A glutamate flanked by alanines and leucines stood out on the target, a TetR family transcriptional regulator C-terminal domain-containing protein from Paraburkholderia. The site was mostly helical, with a loop proline and a methionine adding nonpolar surface and an arginine close by. The binder was a 63-residue minibinder that met this site with two helices.

Target sequence: MEVVSDYLQRFKVALDQITNRHKDAPSRLRAYAELFSLGSKDEMFPLCTALAAELGALPERMRTQTVQFFNIHLAWLEKILDIGSDKNELELTSTPEEAAITLLSALEGGAVVGWALSKPEIVPIGFHAIVKLWSQAE

Starting binder sequence: MSEEERKELQEAYREFQEMFRLLDEAAEKETDPEKLARLARARAVVAMVYARRVRSIKREFNQ

Modelled complex:
Amino acid sequence: MEVVSDYLQRFKVALDQITNRHKDAPSRLRAYAELFSLGSKDEMFPLCTALAAELGALPERMRTQTVQFFNIHLAWLEKILDIGSDKNELELTSTPEEAAITLLSALEGGAVVGWALSKPEIVPIGFHAIVKLWSQAE
Amino acid sequence: MSEEERKELQEAYREFQEMFRLLDEAAEKETDPEKLARLARARAVVAMVYARRVRSIKREFNQ
Repeated sequence: MEVVSDYLQRFKVALDQITNRHKDAPSRLRAYAELFSLGSKDEMFPLCTALAAELGALPERMRTQTVQFFNIHLAWLEKILDIGSDKNELELTSTPEEAAITLLSALEGGAVVGWALSKPEIVPIGFHAIVKLWSQAE
Repeated sequence: MSEEERKELQEAYREFQEMFRLLDEAAEKETDPEKLARLARARAVVAMVYARRVRSIKREFNQ
């Protein structure tokens, strides 16, 4: 049974719902980050983050699913950033692909720091700060 | 224990049991000490996340 695959499918549905329920890129990105702020129901994010450190040793199924986890995040973020930039809802300092990597990296780094300090509220802070910076018209 | 809590605990158990099985199977076939150490670390992480998942479910439904 591919239980990680079931999680990834439900996660894709949740991402589609965020896209449809919000009118602009900043709102979509903030809603995305909130999926990880409460932490208690999304144990696959911390699991996949930790498994990435051991990727080369993992059984093939676990490795494939770990890679899929990251690809799903990056693809959705890049799409939202691309659309948001085209609509002038965001002023990106890089390509949408690079910006997606930046945002996911901030979320991953926040997760590591937040877990180490036992302060889950830290997890989305960097992500939100970057979205705020890109949302300001100066 | 509520039926909803039992269902969530059973689903968590099944998900993590499969990951433990895959990791243990890979370790049985592996002879490289470095890869064995990495598999052991991965297993420890899976076990820790599983324990957190169980605590989270119990907290949500019981306290």

Every structure and outcome described here reflects how a computational model saw the interface, and none was measured in a laboratory.

At the outset, the binder's second helix held the target's glutamate, Glu54, in salt bridges with Arg38 and Arg41. Its first helix laid Met19, Leu22 and Leu23 across a patch formed by target Leu47, Pro59 and Met62. Each round mutated the parent sequence, meaning the best design up to that point.

The first round introduced Arg14Asp/Met19Arg/Val46Ala/Val49Ala, and the variant underperformed in silico. In the parent, Met19 had rested on target Leu47 and Met62, and Val49 on target Glu43 and Leu47, while Val46 only grazed the site and Arg14 had no stable partner. The variant could not be placed reliably. A charge in the nonpolar patch was a plausible cause, though it was not tested alone.

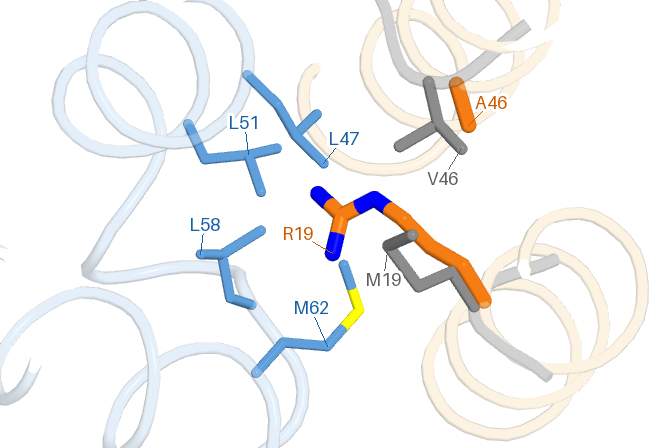
Met19Arg and Val46Ala, overlaid on the parent's pose near target Leu47, Leu51 and Met62, with old side chains gray, new ones orange and target residues blue. The close-ups each come from a single predicted structure, whose polar contacts are dashed; the description keeps to bonds found in a majority of the models.

Phe16Tyr/Glu18Asp/Leu23Ile/Leu39Phe was predicted to bind far more weakly. The binder's Glu18 had paired with target Arg61, its Leu23 had covered Pro59 and Met62, and its Leu39 had leaned on Ala57; Phe16 was marginal. No dependable complex emerged. Each mutation preserved chemical class, but a shorter acid, a differently branched chain and a bulkier ring may together have spoiled the fit.

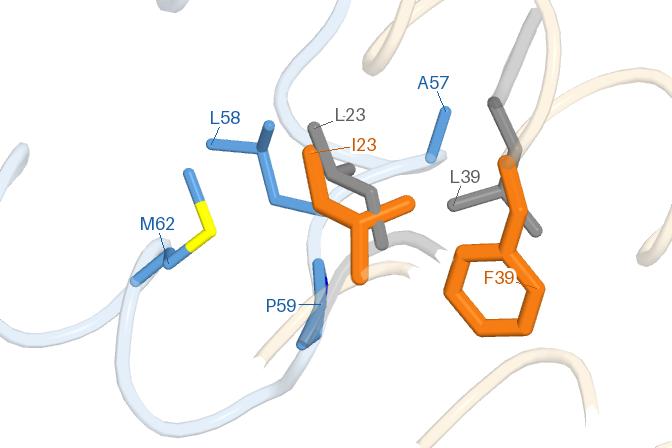
Leu23Ile and Leu39Phe beside target Ala57, Leu58, Pro59 and Met62.

With Glu18Thr/Leu22Asp/Leu23Met, predicted binding was essentially unchanged. The binder's Thr18 gave up the salt bridge to target Arg61, but Asp22, one helical turn along, formed its own. That aspartate still touched target Pro59, though no longer Met62, and binder Met23 covered both. Gains and losses apparently cancelled, and the starting design remained the parent sequence.

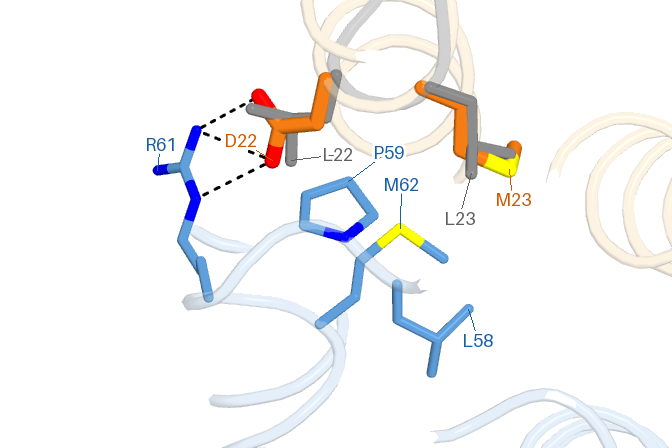
Leu22Asp and Leu23Met facing target Pro59, Arg61 and Met62.

Met19Leu/Arg38Phe made a much poorer predicted binder. On the second helix, Arg38 had bridged to target Glu54, hydrogen-bonded to the Ala53 backbone and lain against Ala57. Phenylalanine could supply neither polar interaction, and leucine at 19 offered less reach than methionine toward target Leu47 and Met62. Without a trustworthy pose, neither explanation could be checked.

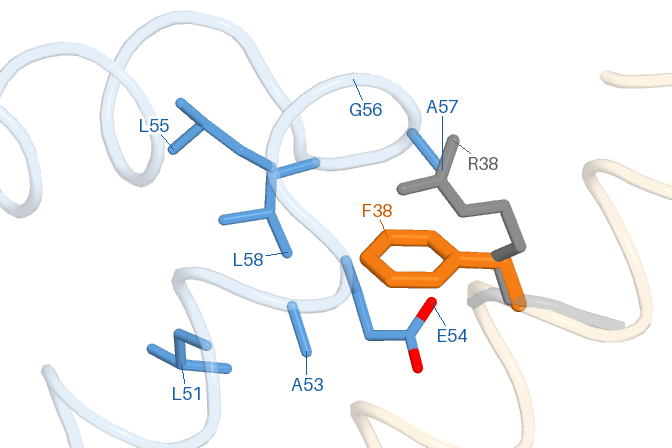
Arg38Phe, overlaid on the parent's pose near target Ala53, Glu54 and Ala57.

Next came Glu11Tyr/Arg38Gln/Val49Ala, which outperformed the parent in silico. The binder's Gln38 still lay against target Glu54 and Ala57, although the arginine's salt bridge and backbone hydrogen bond were gone. Its Ala49 kept target Leu47 and released Glu43, and its Ala26 settled onto Pro59. Position 11 had no consistent contact before or after. These contacts did not clearly explain the gain, but all three mutations entered the parent sequence.

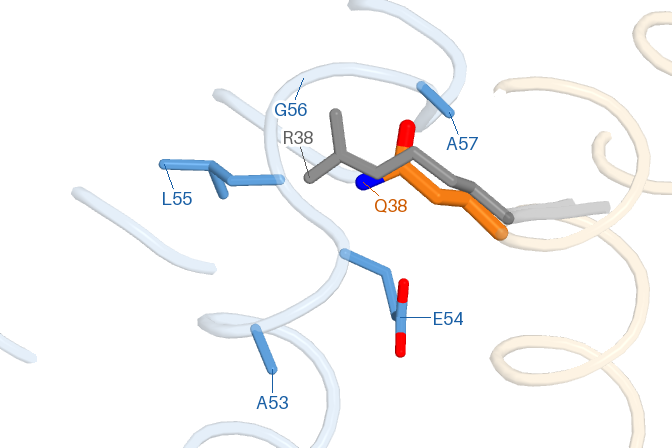
Arg38Gln next to target Ala53, Glu54 and Ala57.

Ala26Met/Ala49Leu was predicted to diminish binding sharply. Both binder alanines had sat directly against the target, Ala26 on Pro59 and Ala49 on Leu47, and the variant had no well-defined placement. The helices probably approached too closely for a long side chain at one or both positions.

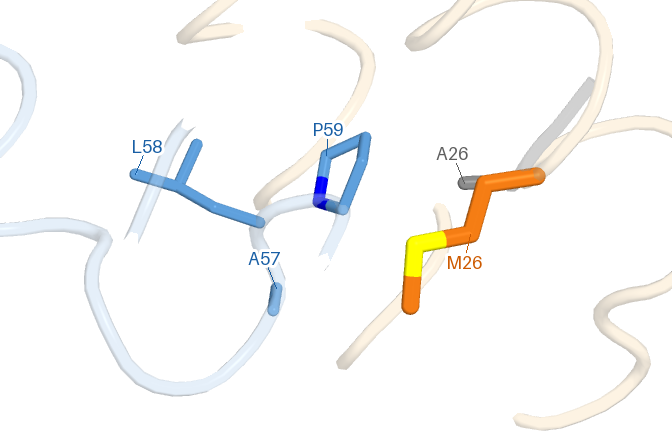
Ala26Met alongside target Ala57, Leu58 and Pro59.

In the seventh round, Leu22Asn/Ala42Leu underperformed badly in silico. The binder's Leu22 had covered target Pro59 and Met62, and its Ala42 had been tucked against Glu54. The new complex was too uncertain to read. Since a small polar residue had been tolerated at 22 in round three, crowding at 42 seemed the likelier cause.

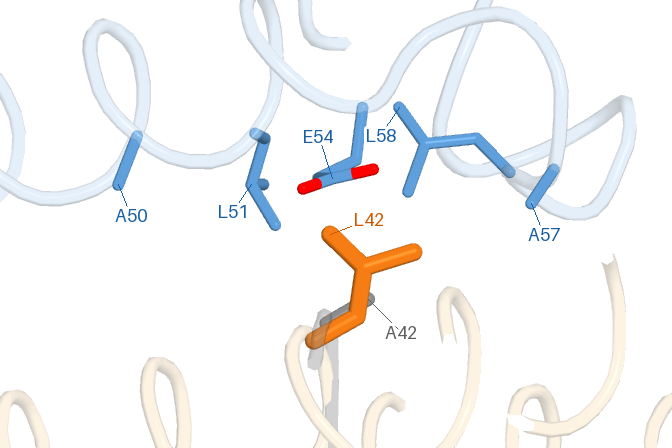
Ala42Leu among target Ala50, Leu51, Glu54 and Leu58.

The Arg41Lys/Arg53Lys variant was predicted to bind more weakly. Lysine at binder position 41 still touched target Glu54 but lost the salt bridge. Lysine at 53 gained one with target Glu43 and escaped a repulsive approach to Arg10. The net loss suggested that pairing with Glu54, to which arginine's broad guanidinium group is well suited, mattered more.

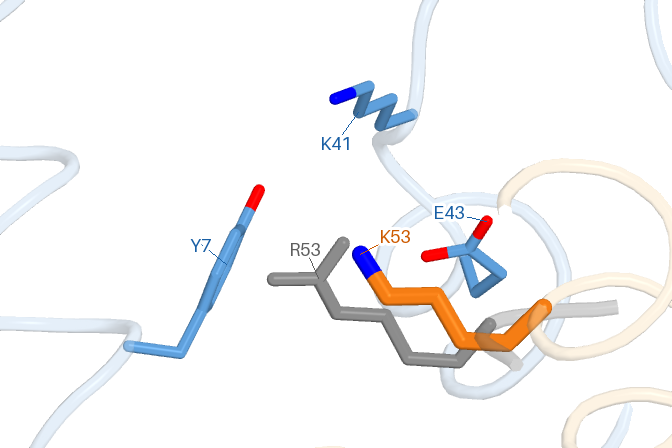
Arg53Lys near target Tyr7, Lys41 and Glu43.

Leu22Phe/Gln38Lys yielded a poorer predicted binder. The binder's Phe22 added target Met1 and Arg61 to the leucine's contacts, while its Lys38 restored the salt bridge to Glu54 and the hydrogen bond to the Ala53 backbone. Like-charge approaches involving binder Arg21 and Arg53 also disappeared. The interface looked richer, so the contacts left this result unexplained.

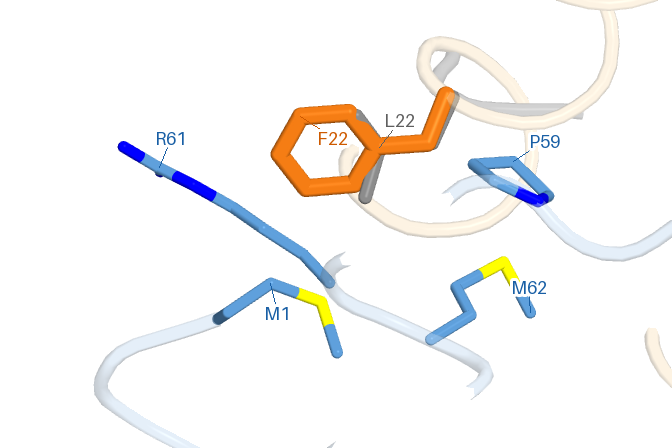
Leu22Phe with target Met1, Pro59, Arg61 and Met62.

Round ten brought Tyr11Phe/Lys35Glu/Ser56Asp, which was predicted to diminish binding greatly. In the parent, Lys35 had rested on target Ala57, Ser56 had brushed target Lys41 and Glu43, and Tyr11 had lacked a steady partner. No reliable pose was found. The added acids may have been repelled by target Glu54 and Glu43, though a role for the lost tyrosine hydroxyl could not be excluded.

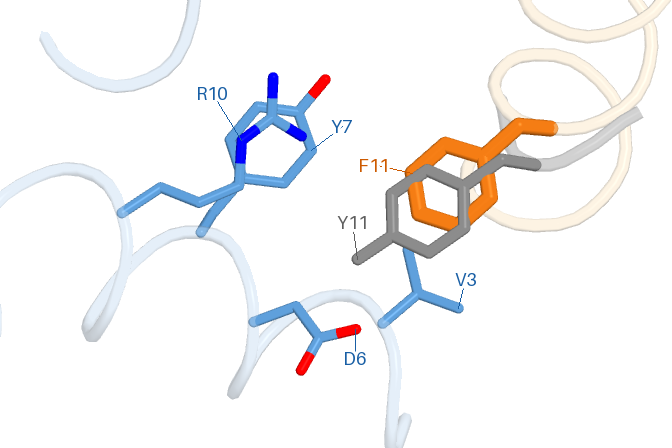
Tyr11Phe near target Val3, Asp6, Tyr7 and Arg10.

Leu22Glu/Val45Ala was predicted to boost binding, and both mutations were carried forward. The binder's Glu22 stayed on target Pro59 and exchanged contact with Met62 for a salt bridge to Arg61, while binder Arg21 no longer crowded that positive charge. Ala45 only skimmed target Leu47 and Ala50, where valine had made full contact, and binder Ala26 left Pro59. An acid plausibly suited this border between nonpolar surface and arginine, although the smaller residue at 45 may have contributed.

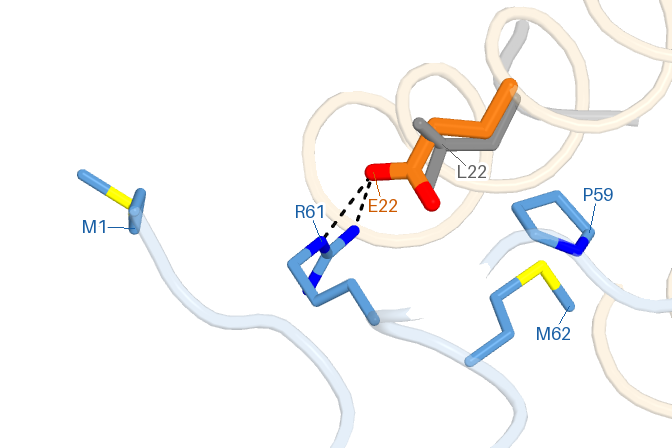
Leu22Glu beside target Pro59, Arg61 and Met62.

Against this new parent, Tyr11Gln/Met19His/Arg53Pro/Ser56Asp underperformed in silico. The binder's Tyr11 had by now acquired a hydrogen bond to target Asp6, which glutamine barely reached. The pose shifted, position 19 moved from target Val3 to Met62, and Asp56 made no lasting contact. Pro53 lost the salt bridge to target Glu43, and neighbouring Arg52 lost touch with that residue too, perhaps because proline disturbed the helix. A new hydrogen bond from binder Gln38 to Glu54 evidently did not compensate.

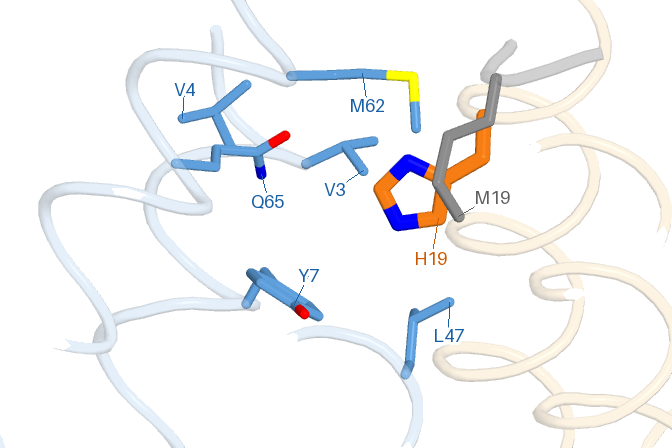
Met19His amid target Val3, Val4, Leu47 and Met62.

Phe16Leu/Leu23Phe/Ala42Phe/Ala45Lys was a far poorer predicted binder. The parent's Leu23 had fitted against target Pro59 and Met62 and its Ala42 against Glu54, whereas Phe16 and Ala45 made only glancing contact. The variant's placement was unresolved. Excess bulk was a reasonable inference, consistent with the earlier leucine at 42, and lysine at 45 would also have brought a charge near target Leu47.

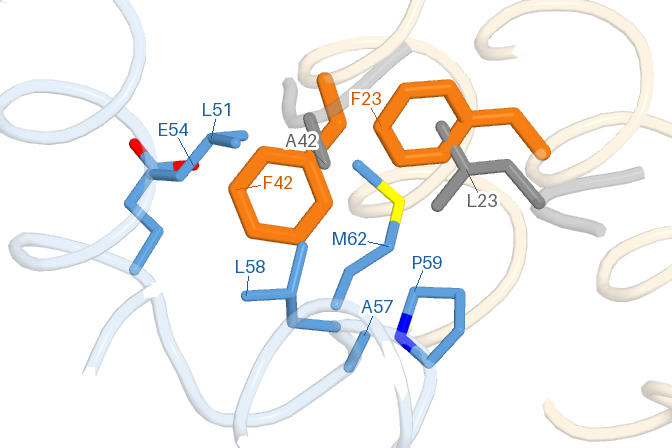
Ala42Phe and Leu23Phe with target Glu54, Ala57, Pro59 and Met62.

The variant carrying Arg14Asp/Glu15Met/Phe16Lys/Met48Ile was predicted to bind more tightly and became the parent sequence. The binder's Glu15 had touched target Val3 but sat near the like-charged Asp6. Methionine removed that repulsion and reached target Tyr7 and Met44 as well. Binder Tyr11 gained a hydrogen bond to the Tyr7 backbone and contact with Arg10, and binder Glu18 bonded to the Val3 backbone.

Elsewhere, the binder's Glu22 left Pro59, and its Arg53 lost both the bridge to Glu43 and the repulsion from Arg10. Since Asp14 scarcely met the target and Lys16 and Ile48 had no stable contacts, Met15 was the likeliest contributor, though it was never tested alone.

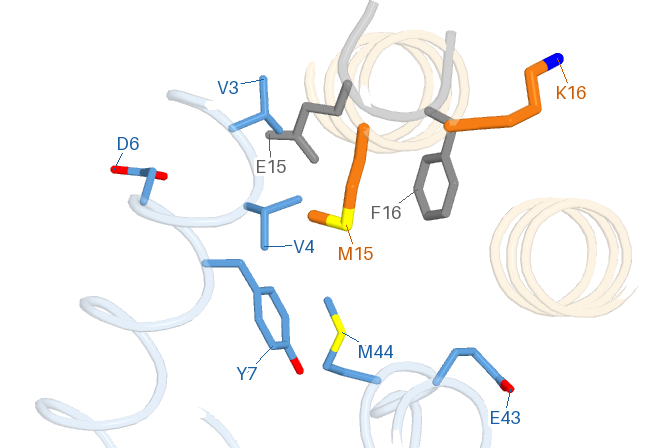
Glu15Met and Phe16Lys near target Val3, Asp6, Tyr7, Glu43 and Met44.

Tyr11Glu/Arg43Phe was predicted to bind much more weakly. The binder's tyrosine had lain across target Val3, Asp6 and Arg10, hydrogen-bonding to Asp6 and to the backbones of Val3 and Tyr7. Glutamate merely grazed Val3, and the binder's Met15, Glu18 and Met19 each lost contact with target Tyr7 or Val4, although its Glu22 regained Pro59. Binder position 43 stayed off the interface, so trading the ring for an acid near Asp6 probably did most of the damage.

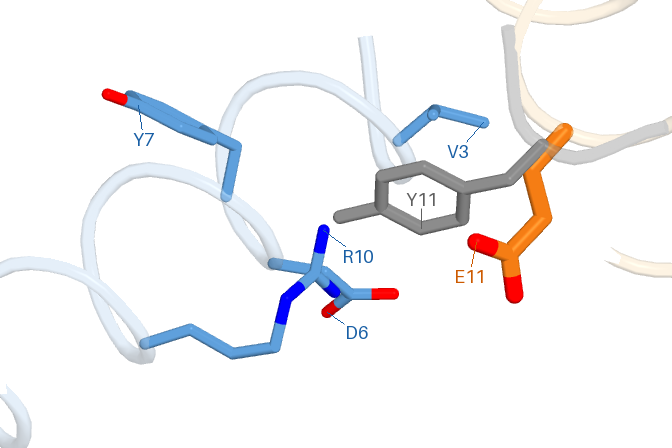
Tyr11Glu facing target Val3, Asp6, Tyr7 and Arg10.

Gln38Tyr/Leu39Met underperformed by a wide margin in silico. The binder's Gln38 had hydrogen-bonded to target Glu54 and lain against it and Ala57, whereas tyrosine kept only Ala57. Met39 touched that alanine as leucine had. Binder Ala42 lost Glu54 and Lys35 lost Ala57, suggesting that the ring had pried the second helix away. A new salt bridge from binder Glu8 to target Arg10 did not offset this.

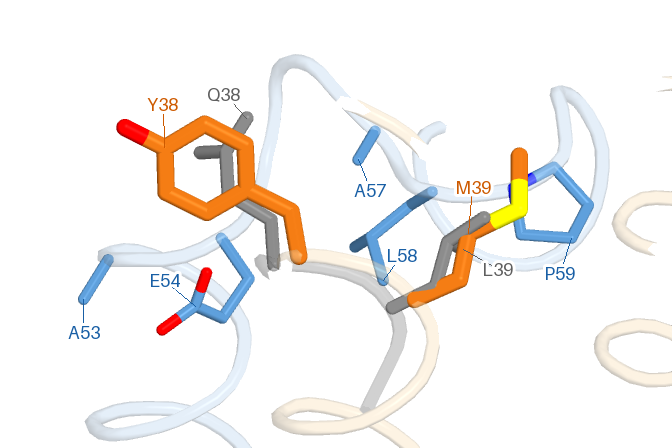
Gln38Tyr and Leu39Met beside target Ala53, Glu54 and Ala57.

Met19Arg/Glu22Leu/Gln38Arg/Val46Ala was predicted to diminish binding severely. The binder's Arg19 lost target Val4 and put a charge against Leu47 and Met62. Its Leu22 surrendered the Arg61 salt bridge to Glu18, which abandoned the backbones of target Val3 and Val4, and its Met15 lost Met44. Arg38 recovered its original interactions, and position 46 remained marginal. The cost therefore seemed to lie mainly in loosening the first helix from the target's amino-terminal segment.

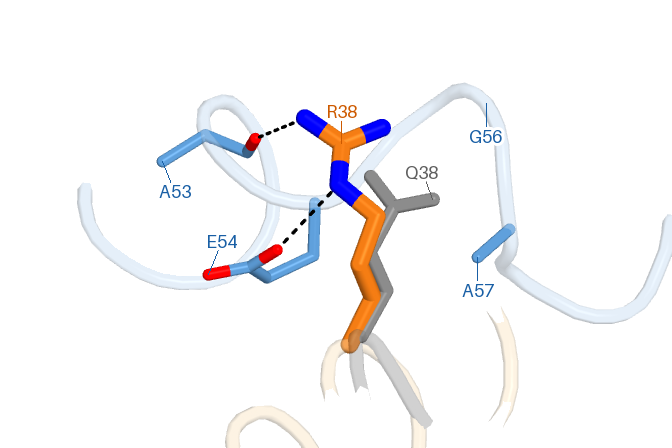
Gln38Arg next to target Ala53, Glu54, Gly56 and Ala57.

The best design overall came from round fourteen and was a far better predicted binder than the start, with a confidently modelled interface. It carried Glu11Tyr/Arg14Asp/Glu15Met/Phe16Lys/Leu22Glu/Arg38Gln/Val45Ala/Met48Ile/Val49Ala.

Final binder sequence: MSEEERKELQYAYDMKQEMFRELDEAAEKETDPEKLAQLARARAAVAIAYARRVRSIKREFNQ

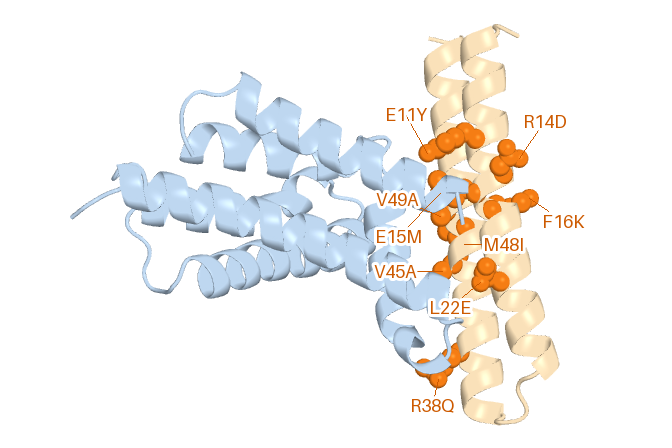
The whole final complex, with the target pale blue, the binder pale orange and side chains that differ from the start as orange spheres.

On the binder's first helix, the predictions favored tyrosine at 11 to lie across target Val3, Asp6 and Arg10 and form hydrogen bonds there. They favored a nonpolar stripe of Met15, Met19 and Leu23, running from target Tyr7 and Met44 over Leu47 to Met62 and Pro59. Acids bordered that stripe, with Glu18 on the target's amino-terminal backbone and Glu22 opposite its Arg61.

On the second helix, they favored surrounding target Glu54 with glutamine at 38, arginine at 41 and alanine at 42. The binder's Lys35 and Leu39 covered Ala57, its small Ala49 met Leu47, and its Glu60 paired with target Lys41. The changes to avoid, all inferred from combined mutations, were bulk at 26, 42 or 49, an aromatic ring at 38, arginine at 19, proline at 53, and acids facing target Asp6.